# Editing an antibody against a YlxR family protein

Our target was a YlxR family protein from a Clostridiaceae bacterium.

Target sequence: MCAGCRERFEKTSMIRVARSPEGSAMYDPTKRITGRGAYLCYNRKCIDIARKRRALERALKVNIPDSLWEELGRALEEHTADEVIGSDCRSNTK

Starting antibody Fv, numbered sequentially along each chain: VH: QVQLVQSGAEVKKPGASVKVSCKASGYTFIFQVIGWFRQAPGQGLEWIGDIIIRYGYINYNEIFKGKATMTADTSTNTAYMELSSLRSEDTAVYYCSRLRPPSISDYWGQGTLVTVSS VL: DIQMTQRPDSLSASVGDRVTMSCKSSQSLYDSDLGKEMLTWYQQKPGQPPKLLIYWASNRASGVPDRFSGSGSGTDFTFTISSLQPEDIATYYCQNTLGPTLTFGQGTKVEIK

The predicted pose of the binder on its target:
């Protein structure tokens, strides 16, 4: 479930944010960082809503620095520009 | 176009170490995940681990913990994998790969043959 | 670790034939957070690195011909070449991408009769 829009990800890819064992938040493109995770759609509006409402802070129970929000925005830009996975799969994603 | 270019073949003796490089081009390196794999002669593929470049965070295959070290140099857009205490069964072609979220290897380097013999 | 078993180990078929191979995992590869089957198929020709063909069990990667397809769910997956071409001579690998260890099947080698 997206922490921003509160929708399931059946039709979109998603971003994982993990709480590391050391207690800091990290963008997790692998989905395999050990620890509690929260998810956002690869969507600028969902990222912006989650930031405004402090949704990741509530889900992960840790402070989310501005630098992480900026990183998520750049990850969105990189993901949406790449044609191998992101752009073609969303119309046929299960 | 994304490209991953690996260092050349190596011949090593048992007990030595080897460091394989993987130079990336065609995208912003710091946002990437670089995975490392190997394939022994006539065998299938084996995942060694991957590194999340921005954080230096390594997801290990447990059997390679303590044997493999993964690093990156963002000034040269180059990832490295070092394998220590080499044995003859470490003879393999070693590959780097870019992993797209969540763990899909969409681009691969050309491979680096490491031969371990006495 | 999730073990991946491919069947058959090798097969031989004529150009134009429909070719099917299986991949079975020791545990479900369904990711409830993503709603995806975390299984990937690669093609590897001799002397070359693997090439991505199929991700999330059934999604063709960009530039991959329509004759390649994947299906299945849970622990049972199938890869199909609808009309075998001479350039499809290769070994095909399935990979668990659920993790935490990214494990491969042993491969299915495809040859032309």
């Amino acid at each position: 479930m997206c922490a921003g829009c509160r929708e399931r990800f059946e039709k979109t890819s998603m971003i994982r944010v993990a709480r590391s064992p050391e207690g800091s938040a990290m963008y997790d493109p692998t989905k395999r960082i050990t620890g509690r995770g929260a998810y956002l759609c690869y969507n600028r509006k969902c990222i912006d809503i989650a930031r405004k409402r402090r949704a990741l802070e509530r889900a992960l129970k840790v402070n989310i620095p501005d630098s992480l929000w900026e990183e998520l925005g750049r990850a969105l830009e990189e993901h949406t520009a790449d044609e191998v996975i992101g752009s073609d799969c969303r119309s046929n994603t299960k | 176009q994304v490209q991953l270019v690996q260092s050349g073949a190596e011949v090593k003796k048992p007990g030595a170490s080897v460091k394989v490089s993987c130079k990336a081009s065609g995208y912003t390196f710091i946002f990437q995940v670089i995975g490392w794999f190997r394939q022994a002669p006539g065998q299938g593929l084996e995942w060694i681990g991957d590194i999340i470049i921005r954080y230096g965070y390594i997801n290990y295959n447990e059997i390679f913990k303590g044997k493999a070290t993964m690093t990156a140099d963002t000034s040269t857009n180059t990832a490295y994998m070092e394998l220590s205490s080499l044995r003859s069964e470490d003879t393999a072609v070693y590959y780097c790969s870019r992993l797209r979220p969540p763990s899909i290897s969409d681009y691969w380097g050309q491979g680096t043959l490491v031969t371990v013999s006495s | 670790d999730i073990q991946m078993t491919q069947r058959p180990d090798s097969l031989s078929a004529s150009v134009g034939d429909r070719v099917t191979m299986s991949c079975k995992s020791s545990q479900s590869l369904y990711d409830s957070d993503l709603g995806k089957e975390m299984l990937t198929w690669y093609q590897q020709k001799p002397g070359q690195p693997p090439k991505l063909l199929i991700y999330w069990a059934s999604n063709r990667a960009s530039g991959v011909p329509d004759r390649f397809s994947g299906s299945g769910s849970g622990t049972d997956f199938t890869f199909t070449i609808s009309s075998l071409q001479p350039e499809d001579i290769a070994t095909y690998y399935c990979q668990n991408t659920l993790g935490p260890t990214l494990t491969f099947g042993q491969g299915t080698k495809v040859e032309i009769k």

Every structure and effect here was computed, not measured, with outcomes judged at the predicted interface.

## 1. Heavy p.Arg54His and light p.Asp33Asn

The short version for heavy p.Arg54His with light p.Asp33Asn: better predicted binding. In CDR-H2, His54 replaced a salt bridge to target Glu71 with a hydrogen bond. In CDR-L1, Asn33 stayed against target Tyr39 but gave up the hydrogen bond to it and the salt bridge to target Lys31.

Why would losing salt bridges help? Perhaps because heavy Phe31 moved from target Arg74 onto Tyr27, Glu71 and Ala75, though we couldn't credit either edit alone. This became the running best.

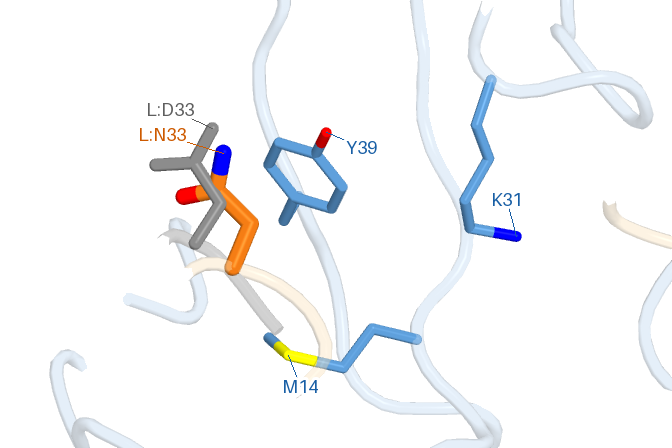
Light p.Asp33Asn near target Met14, Lys31 and Tyr39, with the old side chain gray, the new one orange and target residues blue. Each close-up shows one of several predicted models, with close polar atoms joined by dashes; the discussion ignores those that don't recur across predictions.

## 2. Heavy p.Ile30Phe, p.Ile53Met and p.Arg100Leu

The predicted affinity of the heavy p.Ile30Phe, p.Ile53Met and p.Arg100Leu variant, set against the running best, came out ahead. Phe30, in CDR-H1, kept isoleucine's contact with target Arg74 and its backbone hydrogen bond to Glu78. Position 53 stayed clear of the target, and Leu100, in CDR-H3, dropped a salt bridge to target Asp82.

An aromatic face may suit arginine's flat, charged tip, but the contacts didn't single out a cause. We carried all three edits forward.

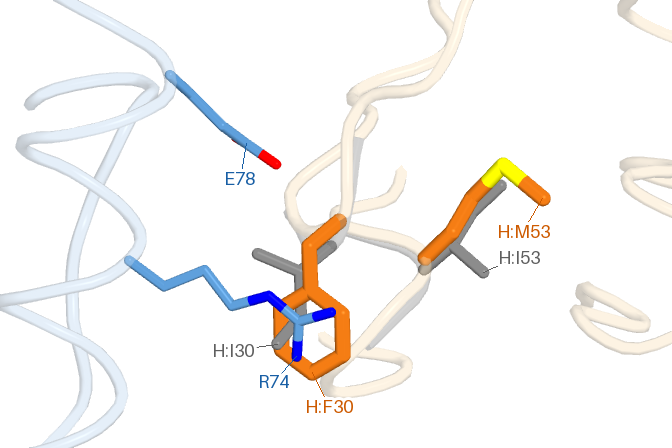
Heavy p.Ile30Phe and p.Ile53Met, with target Arg74 and Glu78.

## 3. Light p.Leu102Phe

Next to the running best, the light p.Leu102Phe variant was predicted to bind worse. This CDR-L3 residue still lay against target Arg32, but the antibody sat differently. Heavy Ser103 lost its hydrogen bond to Arg32, and light Asn33 left target Tyr39. The ring was probably too bulky here, and we kept leucine.

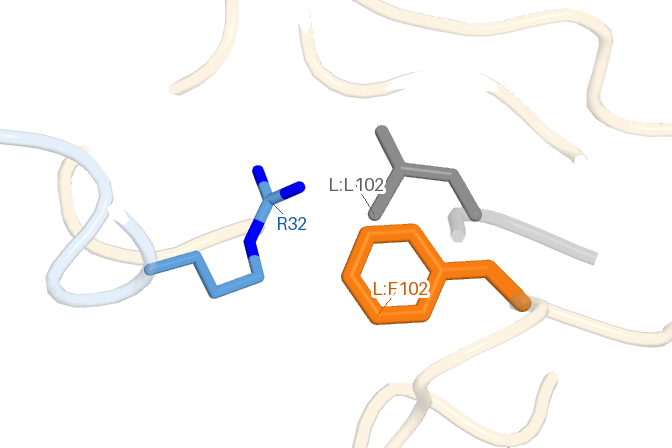
Light p.Leu102Phe beside target Arg32.

## 4. Light p.Lys36Arg

Light p.Lys36Arg, applied to this binder, yielded predicted binding equivalent to the running best. In CDR-L1, lysine had only grazed target Lys11. Arginine rested against it and hydrogen-bonded to its backbone, but extra contact at this apparently peripheral spot bought nothing. Lysine stayed.

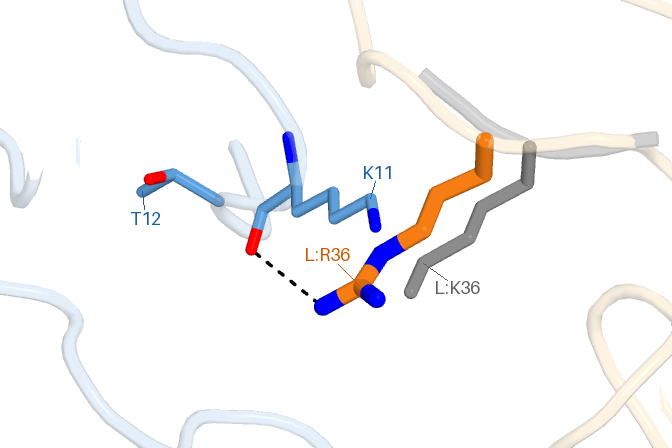
Light p.Lys36Arg near target Lys11 and Thr12.

## 5. Heavy p.Phe31Tyr and p.Tyr57Asp

The short version for heavy p.Phe31Tyr with p.Tyr57Asp: much worse expected binding. The antibody couldn't be placed reliably, so we had only the old contacts to go on. Phe31 had nestled among target Tyr27, Glu71, Arg74 and Ala75. Tyr57 had covered target Met26 and Ile33 and hydrogen-bonded to the Thr34 backbone.

An added hydroxyl might crowd the first site, and a short, charged aspartate would poorly cover the greasy second. Neither edit was kept.

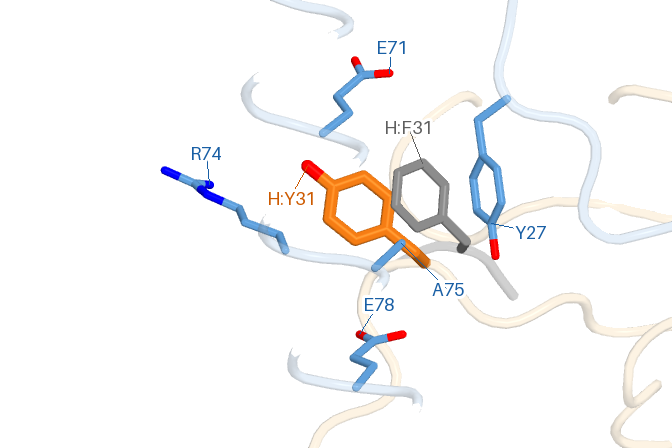
Heavy p.Phe31Tyr among target Tyr27, Glu71, Arg74, Ala75 and Glu78.

## 6. Light p.Leu102Tyr

For light p.Leu102Tyr, predicted affinity came out far behind the running best. Tyrosine added a hydrogen bond to target Arg32, but the antibody moved. Heavy Ile52 left target Ile33, and heavy Tyr57 and Asn59 lost their hydrogen bonds to target Thr34 and Thr30. Like phenylalanine, tyrosine seemed too large, so leucine remained.

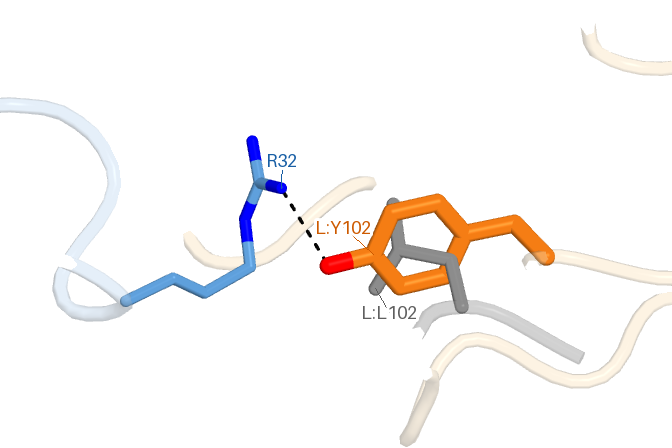
Light p.Leu102Tyr beside target Arg32.

## 7. Heavy p.Leu100Ser and light p.Tyr55Trp

Next to the running best, the variant with heavy p.Leu100Ser and light p.Tyr55Trp was expected to bind about equally well. Neither original residue held the target steadily. Both replacements, one in CDR-H3 and one in the light framework, reached target Ile85. That lies near the chain's end, which may be too mobile to reward contact. We kept neither.

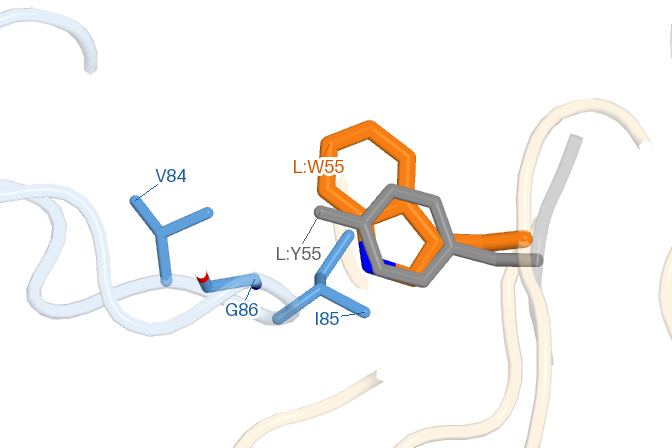
Light p.Tyr55Trp near target Val84, Ile85 and Gly86.

## 8. Heavy p.Phe30Ile and p.His54Arg

Heavy p.Phe30Ile and p.His54Arg, applied together, yielded a binder predicted to be looser. Both restored starting residues. Ile30 made the same contacts as phenylalanine, and Arg54 regained its salt bridge to target Glu71. So at least one of Phe30 and His54 was apparently useful, although the contacts didn't show why. Both stayed.

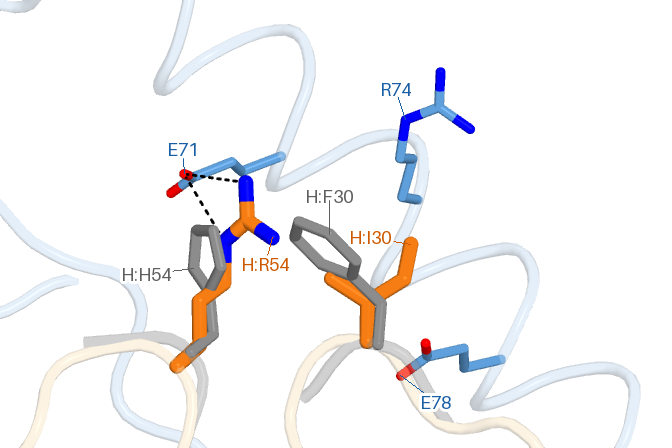
Heavy p.Phe30Ile and p.His54Arg, with target Glu71, Arg74 and Glu78.

## 9. Heavy p.Phe30Arg, heavy p.Leu99Gly and light p.Asn33Asp

The short version for heavy p.Phe30Arg, heavy p.Leu99Gly and light p.Asn33Asp: binding was predicted to be far weaker. No trustworthy complex emerged. Arg30 would put positive charge beside target Arg74. Gly99 might loosen CDR-H3, where leucine had just brushed target Arg32. Asp33 restored charge where asparagine had by now been hydrogen-bonding to target Tyr39. We couldn't separate these possible causes, and the running best stood.

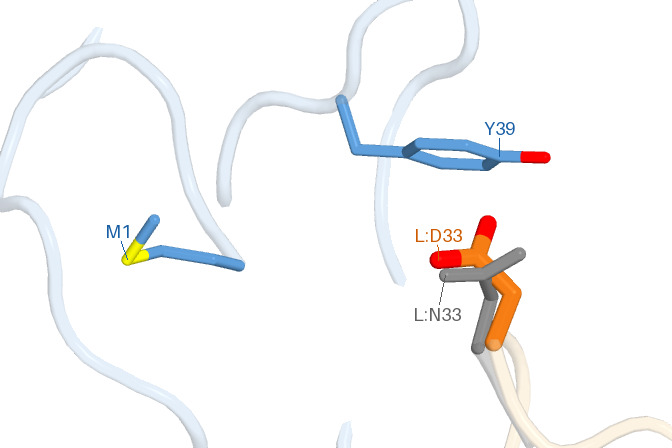
Light p.Asn33Asp, overlaid on the earlier design's pose, with target Met1 and Tyr39.

## 10. Heavy p.Ile52Tyr and p.Pro102Thr

The computed affinity of the heavy p.Ile52Tyr and p.Pro102Thr variant fell far behind the running best. Ile52 had fitted against target Pro29, Thr30 and Ile33, and tyrosine added hydrogen bonds to Asp28 and Thr30. Thr102 traded proline's contact with target Lys31 for a backbone hydrogen bond to Thr30.

But the antibody was displaced, and heavy Tyr57 and Asn59 again lost their hydrogen bonds. Extra bulk or a slacker CDR-H3 could explain that. Both edits were dropped.

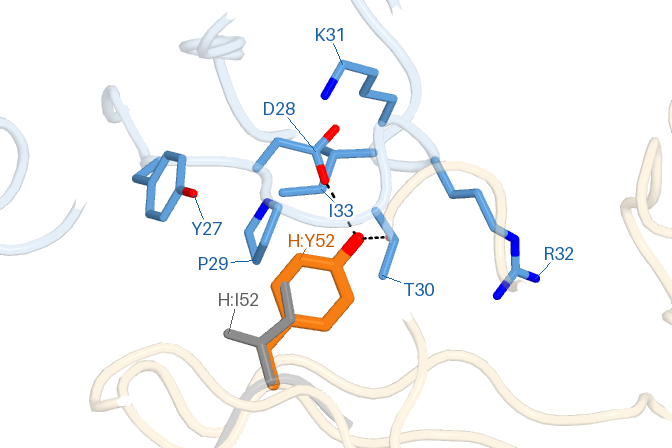
Heavy p.Ile52Tyr against the target stretch from Tyr27 to Ile33.

## 11. Heavy p.Phe30Tyr

Next to the running best, the heavy p.Phe30Tyr variant bound about equally well in the prediction. The ring still met target Arg74, and the backbone still bonded to Glu78. The hydroxyl found no partner on the target, which suggested it was merely tolerated. We kept phenylalanine.

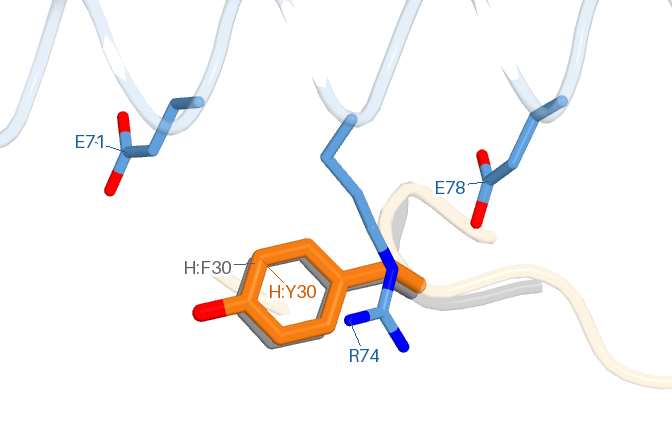
Heavy p.Phe30Tyr near target Glu71, Arg74 and Glu78.

## 12. Heavy p.Met53Arg and p.Ile104Gly

Heavy p.Met53Arg and p.Ile104Gly, applied to this binder, yielded much looser predicted binding. Neither position had lasting contact with the target, before or after. Yet the antibody repositioned, losing the same CDR-H2 contacts as in candidate 6. The effect was presumably indirect, perhaps through new charge in CDR-H2 or glycine's flexibility in CDR-H3. Neither edit went forward.

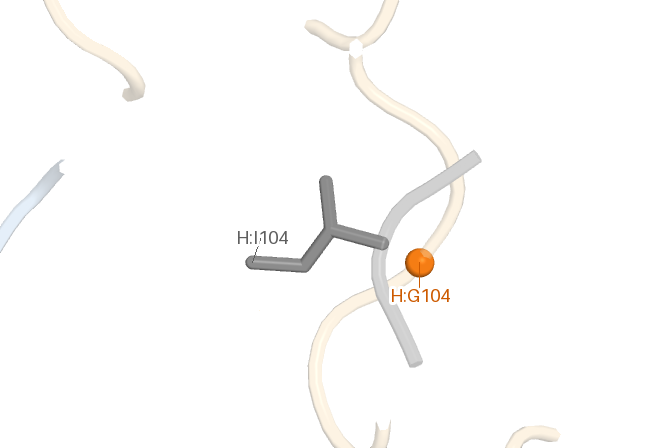
Heavy p.Ile104Gly, with no target residue near enough to draw.

## 13. Heavy p.Phe30Val, heavy p.Tyr55His and light p.Asn33Val

The short version for heavy p.Phe30Val, heavy p.Tyr55His and light p.Asn33Val: worse modelled binding. Val30 leaned on target Glu78 instead of Arg74. His55 kept target Met26 and the hydrogen bond to the Tyr27 backbone, but lost tyrosine's packing against Tyr27 and all contact with Glu71. Val33 touched target Tyr39 without hydrogen-bonding to it. Any of these losses could have mattered, and the running best was unchanged.

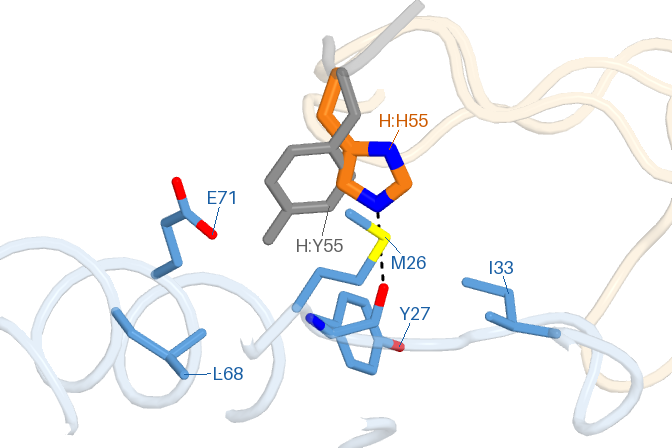
Heavy p.Tyr55His among target Met26, Tyr27, Ile33, Leu68 and Glu71.

## 14. Heavy p.Ile104Thr

With heavy p.Ile104Thr, predicted affinity came out ahead of the running best. Neither side chain engaged the target, but nearby heavy Pro102 gained contact with target Thr30. Threonine keeps isoleucine's branching while being smaller and more polar, which may have let CDR-H3 settle without slackening it. This became the running best.

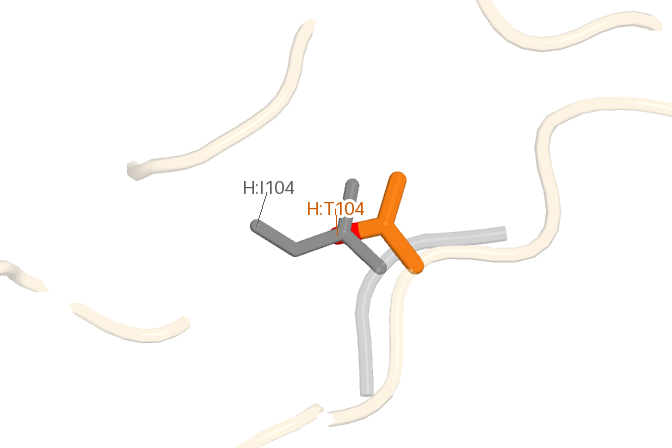
Heavy p.Ile104Thr, with no target residue within drawing range.

## 15. Heavy p.Asn59Tyr, light p.Ser32Phe and light p.Pro100His

Next to the running best, the variant with heavy p.Asn59Tyr, light p.Ser32Phe and light p.Pro100His was predicted to bind far worse. Its placement was too uncertain to interpret. Asn59 had hydrogen-bonded to target Thr30 and lain against Arg32. Ser32 had skimmed target Phe9, Glu10 and Lys11, and Pro100 had skimmed Arg32. All the replacements were larger, so crowding was plausible. None was kept.

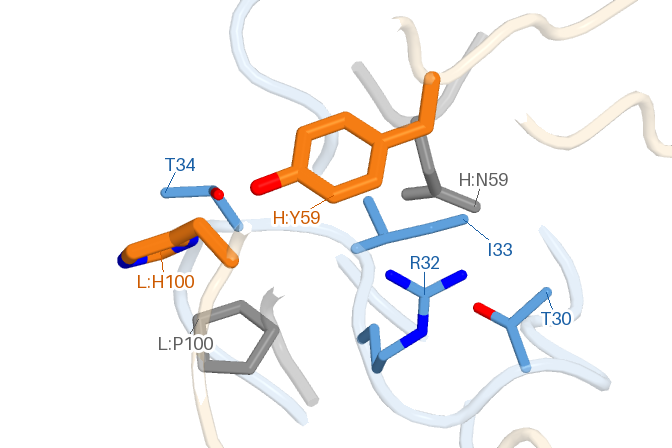
Heavy p.Asn59Tyr and light p.Pro100His near target Thr30, Arg32, Ile33 and Thr34.

## What this target wants

The overall best was candidate 14, carrying heavy p.Ile30Phe, p.Ile53Met, p.Arg54His, p.Arg100Leu and p.Ile104Thr, plus light p.Asp33Asn. It was predicted to bind far better than the start, with moderate confidence in its interface.

Final sequence: VH: QVQLVQSGAEVKKPGASVKVSCKASGYTFFFQVIGWFRQAPGQGLEWIGDIIMHYGYINYNEIFKGKATMTADTSTNTAYMELSSLRSEDTAVYYCSRLLPPSTSDYWGQGTLVTVSS VL: DIQMTQRPDSLSASVGDRVTMSCKSSQSLYDSNLGKEMLTWYQQKPGQPPKLLIYWASNRASGVPDRFSGSGSGTDFTFTISSLQPEDIATYYCQNTLGPTLTFGQGTKVEIK

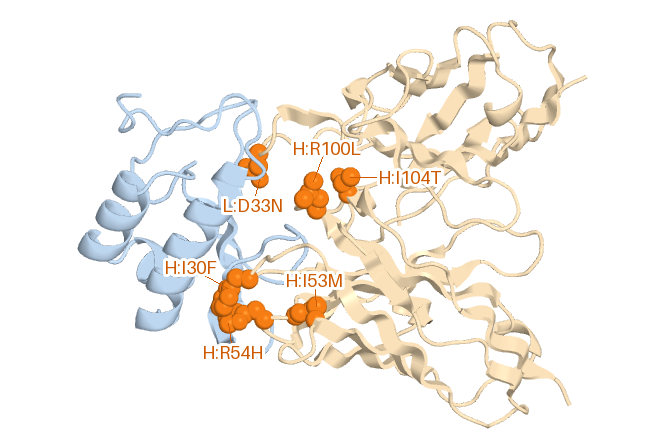
The final complex, with the target pale blue, the antibody pale orange and side chains differing from the start as orange spheres.

Around the target loop from Pro29 to Ile33, the predictions favored compact side chains: heavy Val33, Ile52, Pro101 and Pro102, and light Leu102. Target Arg32 was held by heavy Asp50's negative charge and Ser103's hydroxyl, with heavy Asn59 bonding to neighboring Thr30. Behind these, threonine suited heavy 104.

Along the target's Met26 and Tyr27 and the helix from Glu71 to Glu78, the favored designs had aromatics: phenylalanine or tyrosine at heavy 30, with heavy Phe31, Tyr55 and Tyr57. Heavy His54 and light Asn33 offered polar partners for target Glu71 and Tyr39.

The predictions argued against rings at light 102 and, less certainly, against bulk at heavy 52 and 59 or glycine in CDR-H3. New salt bridges and hydrogen bonds did not compensate when CDR-H2 lost its hold on target Thr30 and Thr34.